# Reading a minibinder's interface with an SCP domain

A tryptophan sits on an exposed strand of the target, an SCP domain-containing protein from Sneathiella. A 65-residue minibinder pairs its fourth strand with that edge and lays its helix alongside. All structures here are computed, and each effect on binding is a prediction model's judgment of the interface, not a measurement.

Target sequence: MSLITETTKGLNAERAKAGLPPLTPDDRLMQSAQQHSDFMDKAKTLTHQGENEPPFDQRIRNAGYVSSYEEENIAWTTGGAQEVVKLWMGDKPHRDNILNPKITNLGLGISPPENTGDASTARYWALDLAAPLG

Starting binder: MPEYEVEIIVSKGNFELRVKRKAKSLDEIFEVASKLVDKLYEIFPDYTFLMIIREDGKPIFITIR

Predicted complex (target, then binder):
């Protein structure tokens, strides 16, 4: 089971505990999140918006997702799916994004790819969370 | 046994506050960090939060809001 699949299940387990519907992965949000994680990895910078990069709401729109609501969580870690979910849920601003009843879709990006490096390899994670317009 | 530290940096403009806590296990540092962030967020709700968790001084997790 991939890190993306495991993380999606973990996020939806937390939402289920809060009485919320599960989030559905959306290919457009997956593209948006992966492009940003690649950017952060190449730049070695943890930021929602890098130099010469559009803000995350525009990145989501550029991928073809027209949102009524959107948020983004990011992280750098050597940990896996369980660790990243636990850390975001332990941090109120990030937890509030995950548990927001307005969102219906998610996209996850991880860079470098999970099948590279070793147990000590740190990766940049991007989680785009959104609801479509209308 | 490794020593864990969380450092939370709360900032806006020229203002910066750094808070550090230590723990003896990864599970404990997550619990400490969660409580600390919740408390700080009540005080500074529109600030940037950078959280760094270190194991024996080496960063193992970083996130930013």

Each mutant is built on and compared with the reference, the best design so far.

## D27Y, I62A and R65N

The binder's D27 forms a salt bridge with target K86, I62 touches target L46 and W76, and R65 meets target P93. What happens when all three change?

The mutant is a far better predicted binder and becomes the reference. Y27 only grazes K86, A62 leaves L46 but keeps its backbone bond to W76, and N65 stays on P93. Binder T63 gains a hydrogen bond to target W88, so the strand may sit better, though no single substitution can be credited.

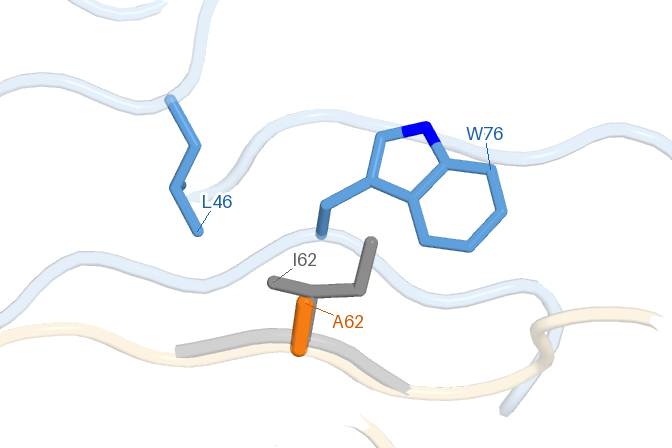
I62A beside target L46 and W76, with the old side chain gray, the new one orange and target residues blue. Here and below, any dashes link polar atoms that lie close in one sampled model; some don't hold up in repeat predictions, and the text doesn't count them.

## F30W, M51G and A62I

F30 rests against target K86 and L87, M51 against D91, and A62 against W76. How does restoring isoleucine fare alongside a larger ring and a glycine?

The calculation strongly disfavors it. I62 regains L46, W30 trades L87 for target E83, and G51 loses D91. Glycine may also destabilize the binder's sheet.

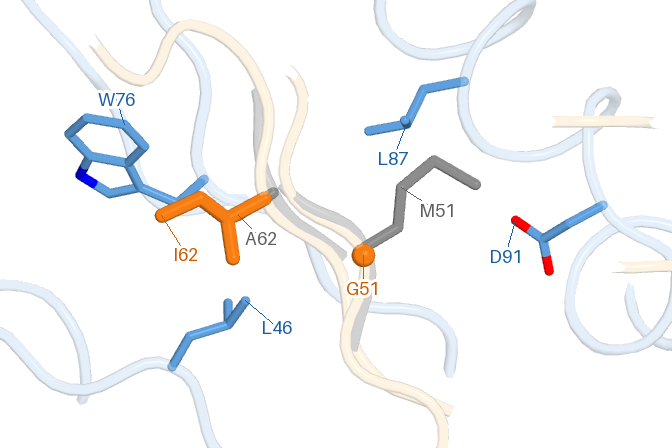
A62I and M51G with target L46, W76, L87 and D91.

## N65L

Would leucine suit the spot where N65 touches target P93?

By the model, this mutant is much less likely to bind. L65 also reaches target D91 and H94, but binder D38 loses its salt bridge to target R95. A greasy side chain may disturb this polar patch.

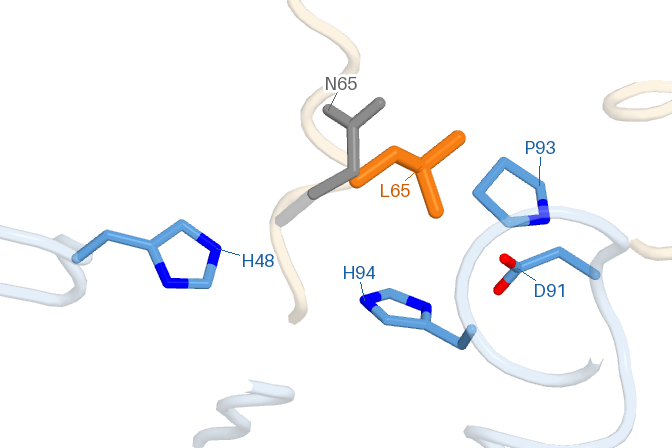
N65L with target H48, D91, P93 and H94.

## V37L and T63A

V37 touches target D91, while T63 hydrogen-bonds to target W88, H94 and the I74 backbone. What comes of enlarging one and trimming the other?

Predicted binding is about the same, and the reference stays. A63 retains only contact with target L87, while L37 keeps D91 and binder Y41 gains a hydrogen bond to it. Gains and losses may cancel.

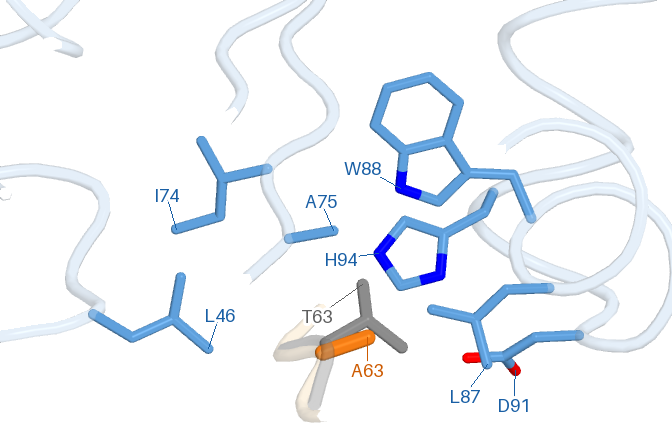
T63A with target I74, L87, W88 and H94.

## M51T and F61M

M51 contacts target D91, and F61 lies against target T77, E83 and L87. How do threonine and methionine compare?

The calculation favors the pair, which is carried forward. T51 has no stable target contact, while M61 keeps all three neighbors. Binder D38 and I60 gain hydrogen bonds to target K92 and T78, respectively. Threonine's preference for strands may help.

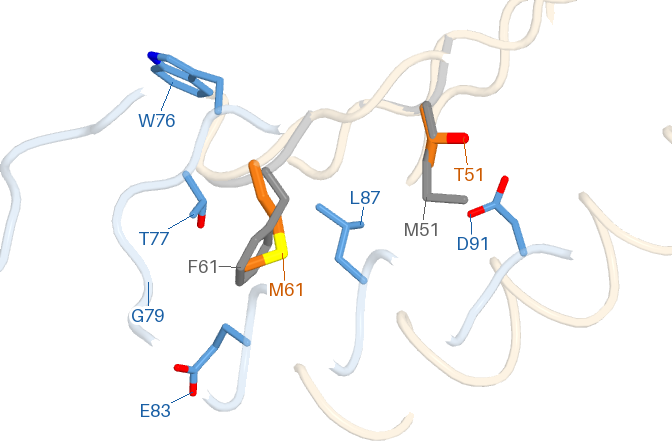
F61M and M51T with target T77, E83, L87 and D91.

## I60V

I60 bonds through its backbone to target T77 and T78. Does a shorter side chain matter?

The calculation sees little difference, so I60 stays. Valine still bonds to both residues, suggesting that the backbone does the work here.

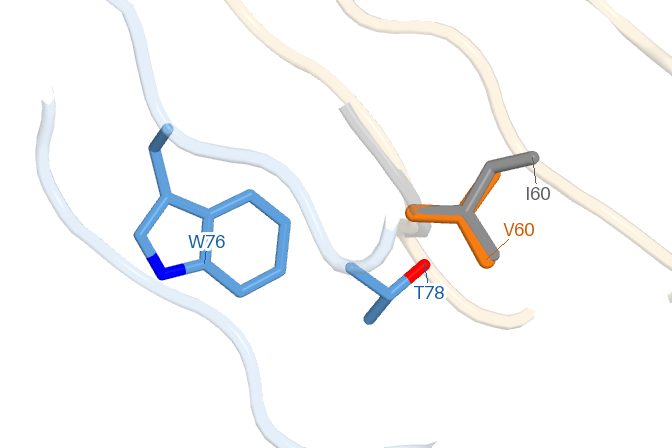
I60V with target W76 and T78.

## F30L, V32I and M61A

F30 touches target K86 and L87, V32 has no regular target partner, and M61 meets target T77, E83 and L87. What does replacing them do?

The mutant is about as likely to bind, by the model, and is not kept. L30 loses L87, A61 loses E83, and I32 stays out of contact. The lost packing appears dispensable.

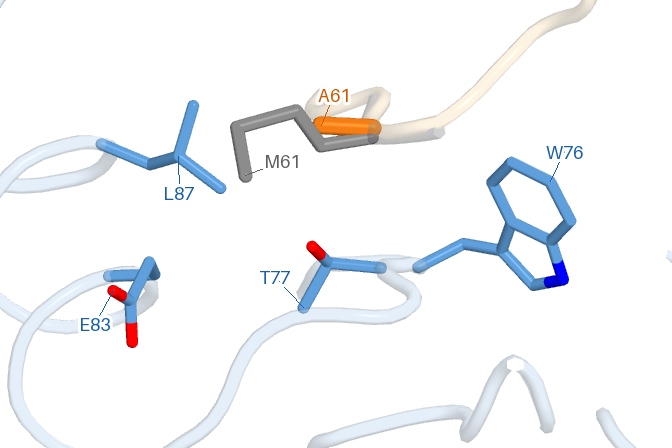
M61A with target W76, T77, E83 and L87.

## A62L and I64M

A62 pairs with the backbone of target W76, and I64 nestles against target L46 and I74. What about longer side chains?

They give a poorer predicted binder. L62 adds packing against L46 and W76, but M64 loses I74. Either bulk at 62 or lost branching at 64 could be responsible.

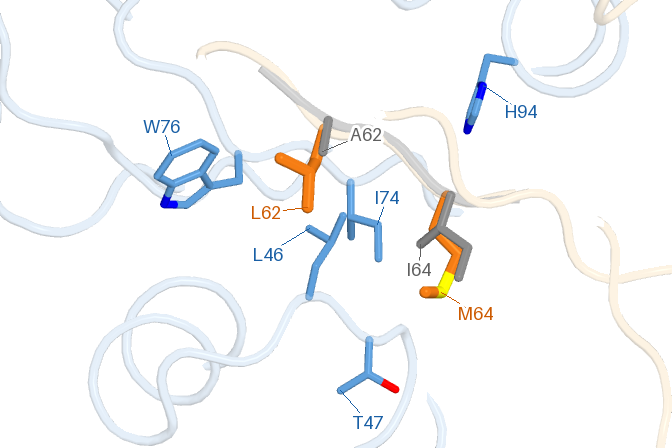
I64M and A62L with target L46, I74 and W76.

## V37H, M61N and A62W

V37 meets target D91, M61 the patch around L87, and A62 the W76 backbone. How do two polar residues and a large ring fare?

This combination is heavily disfavored by the calculation. The binder cannot be placed reliably, so contacts offer no explanation.

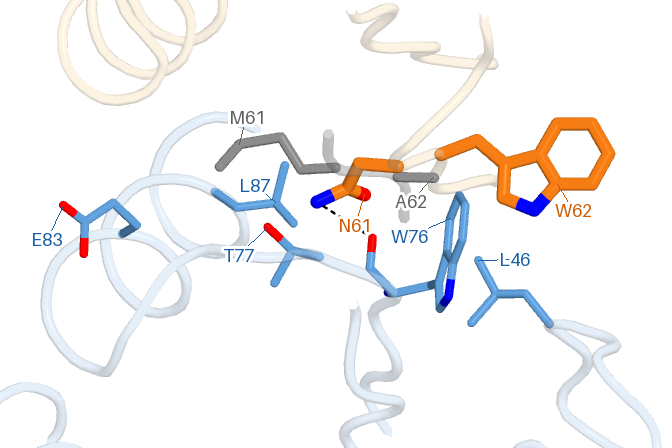
M61N and A62W with target L46, W76, T77, E83 and L87.

## M61A

What if the only substitution trims M61, which touches target T77, E83 and L87?

Predicted binding hardly moves, and the reference stands. Alanine merely brushes target W76, T77 and L87, so a long side chain seems optional.

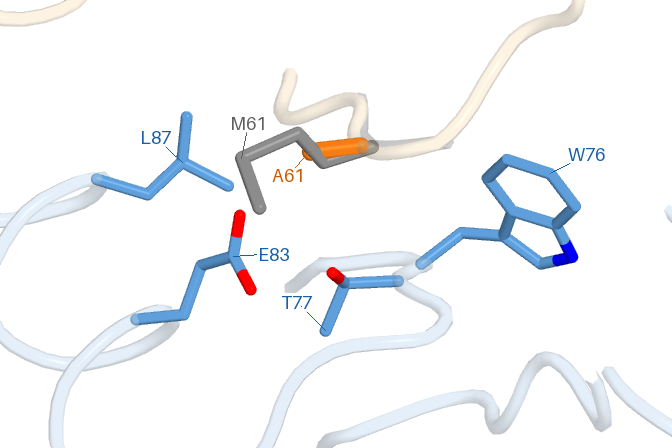
M61A with target W76, T77, E83 and L87.

## D38E, M61I and I64F

D38 bonds to target K92 and R95, M61 lies by target L87, and I64 touches target L46 and I74. What if each keeps its chemical class but changes shape?

The result is a far poorer predicted binder, with no dependable bound arrangement to inspect. The ring at 64 might crowd the strand, but that is conjecture.

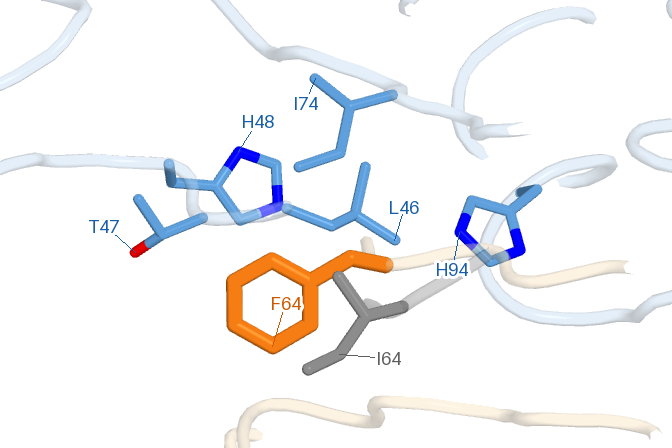
I64F with target L46, H48, I74 and H94.

## N65G

N65 rests on target P93. What happens without its side chain?

By the model, binding becomes less likely. G65 leaves P93 and only skims target H94, probably leaving the binder's tail looser.

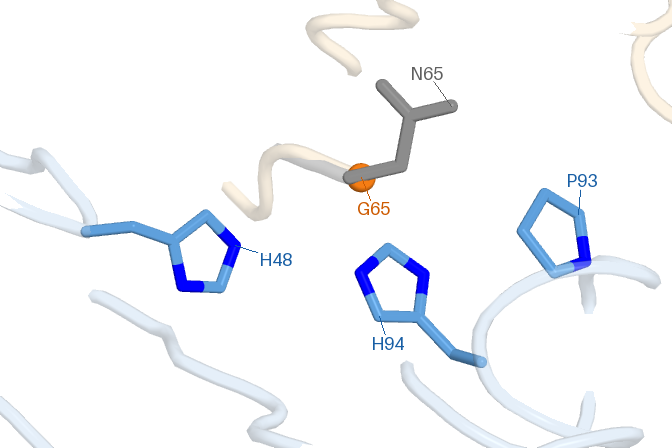
N65G with target H48, P93 and H94.

## F30Y

F30 covers target K86 and L87. Does adding a hydroxyl change anything?

The calculation has no clear preference, so F30 remains. Tyrosine keeps K86 and loses L87, again suggesting that this contact is expendable.

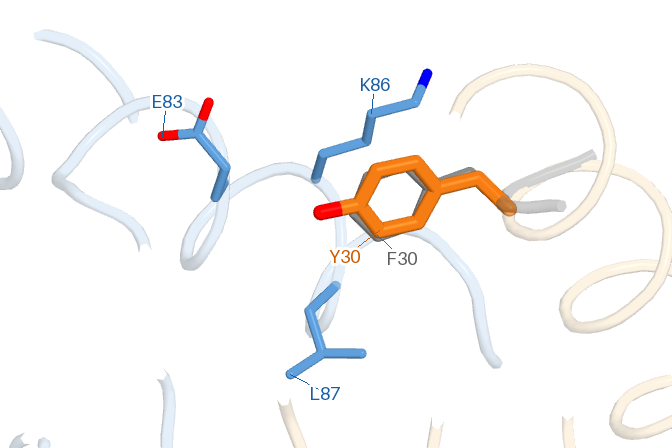
F30Y with target E83, K86 and L87.

## V37L

V37 touches target D91. What does leucine do here when binder T63 is left intact?

It makes a better predicted binder, the new reference. L37 still meets D91, and binder Y41 now packs against and hydrogen-bonds to that aspartate, plausibly explaining the gain. In the earlier pairing, T63A may have masked this benefit.

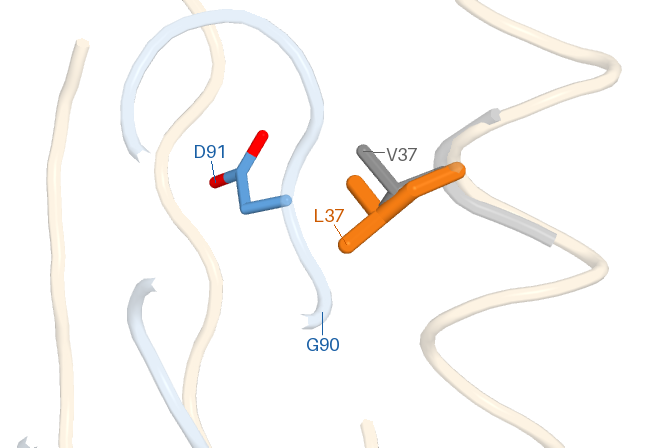
V37L with target G90 and D91.

## Y41N and I64R

Y41 contacts target D91 and P93, while I64 lies against target L46 and I74. How do more polar residues perform?

The mutant is far less likely to bind, by the model. N41 keeps the hydrogen bond to D91 but no longer packs against it, and R64 bonds to the L46 backbone while losing I74. Hydrogen bonds apparently do not replace the lost packing.

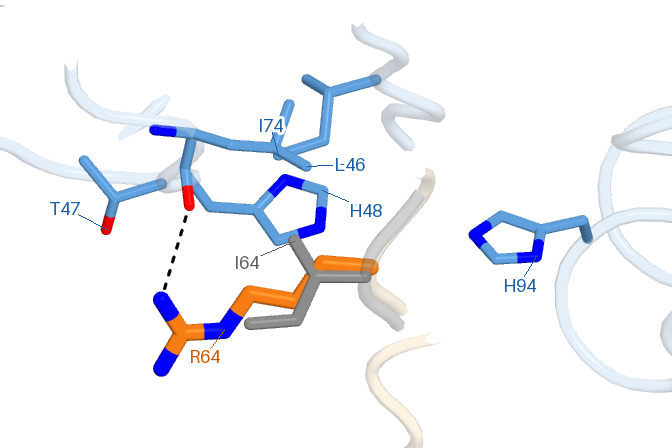
I64R with target L46, H48, I74 and H94.

## M61A, A62K and T63A

M61 sits by target L87, A62 pairs with target W76, and T63 bonds to target I74, W88 and H94. What follows from rewriting this stretch?

The calculation disfavors the mutant. K62 adds packing against W76, but A63 loses threonine's hydrogen bonds. Since M61A alone changes little, T63A or A62K is the likelier cause.

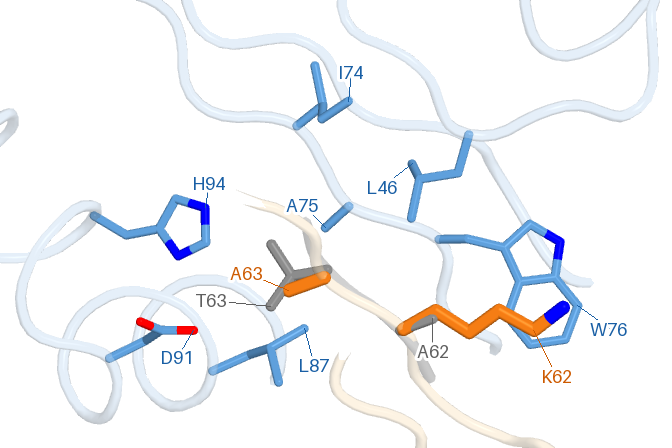
T63A and A62K with target I74, W76, L87 and H94.

## Y27F, I53L and T63R

Y27 and I53 lightly touch target K86 and L87, respectively, and T63 bonds to target I74, W88 and H94. How does arginine fare alongside two conservative substitutions?

This is a much poorer predicted binder. F27 and L53 make no lasting target contact. R63 forms a salt bridge with target D91 but loses threonine's bonds, while binder S34 and L37 lose target G90 and D91. Arginine may push the helix away.

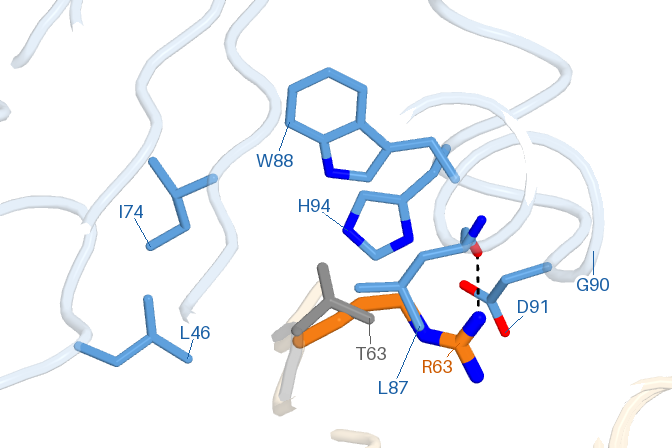
T63R with target I74, W88, G90, D91 and H94.

## What this target wants

The best design overall carries D27Y, V37L, M51T, F61M, I62A and R65N. It is a far better predicted binder than the start, with a confidently modelled interface.

Final binder: MPEYEVEIIVSKGNFELRVKRKAKSLYEIFEVASKLLDKLYEIFPDYTFLTIIREDGKPIMATIN

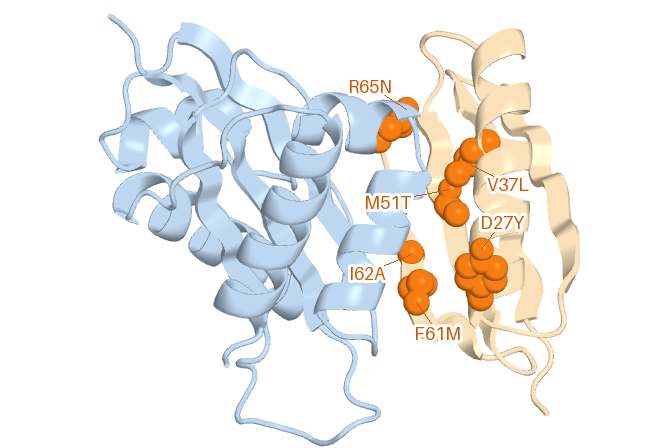
The final complex, with the target pale blue, the binder pale orange and side chains that differ from the start as orange spheres.

The predictions favor a binder strand whose positions 60 and 62 pair with the backbone of target T78 and W76. Along it, they prefer a small alanine at 62, threonine at 63 for hydrogen bonds, branched isoleucine at 64 against target L46 and I74, and asparagine at 65 beside target P93. On the helix, they favor leucine at 37 with tyrosine at 41, both meeting target D91. Binder positions 30, 60 and 61 tolerate some variation.

The calculation disfavors leucine or glycine at 65. Enlarging 62, replacing T63 or I64, and putting glycine at 51 also look risky, although that evidence comes from combined substitutions. Extra contacts alone do not ensure better predicted binding.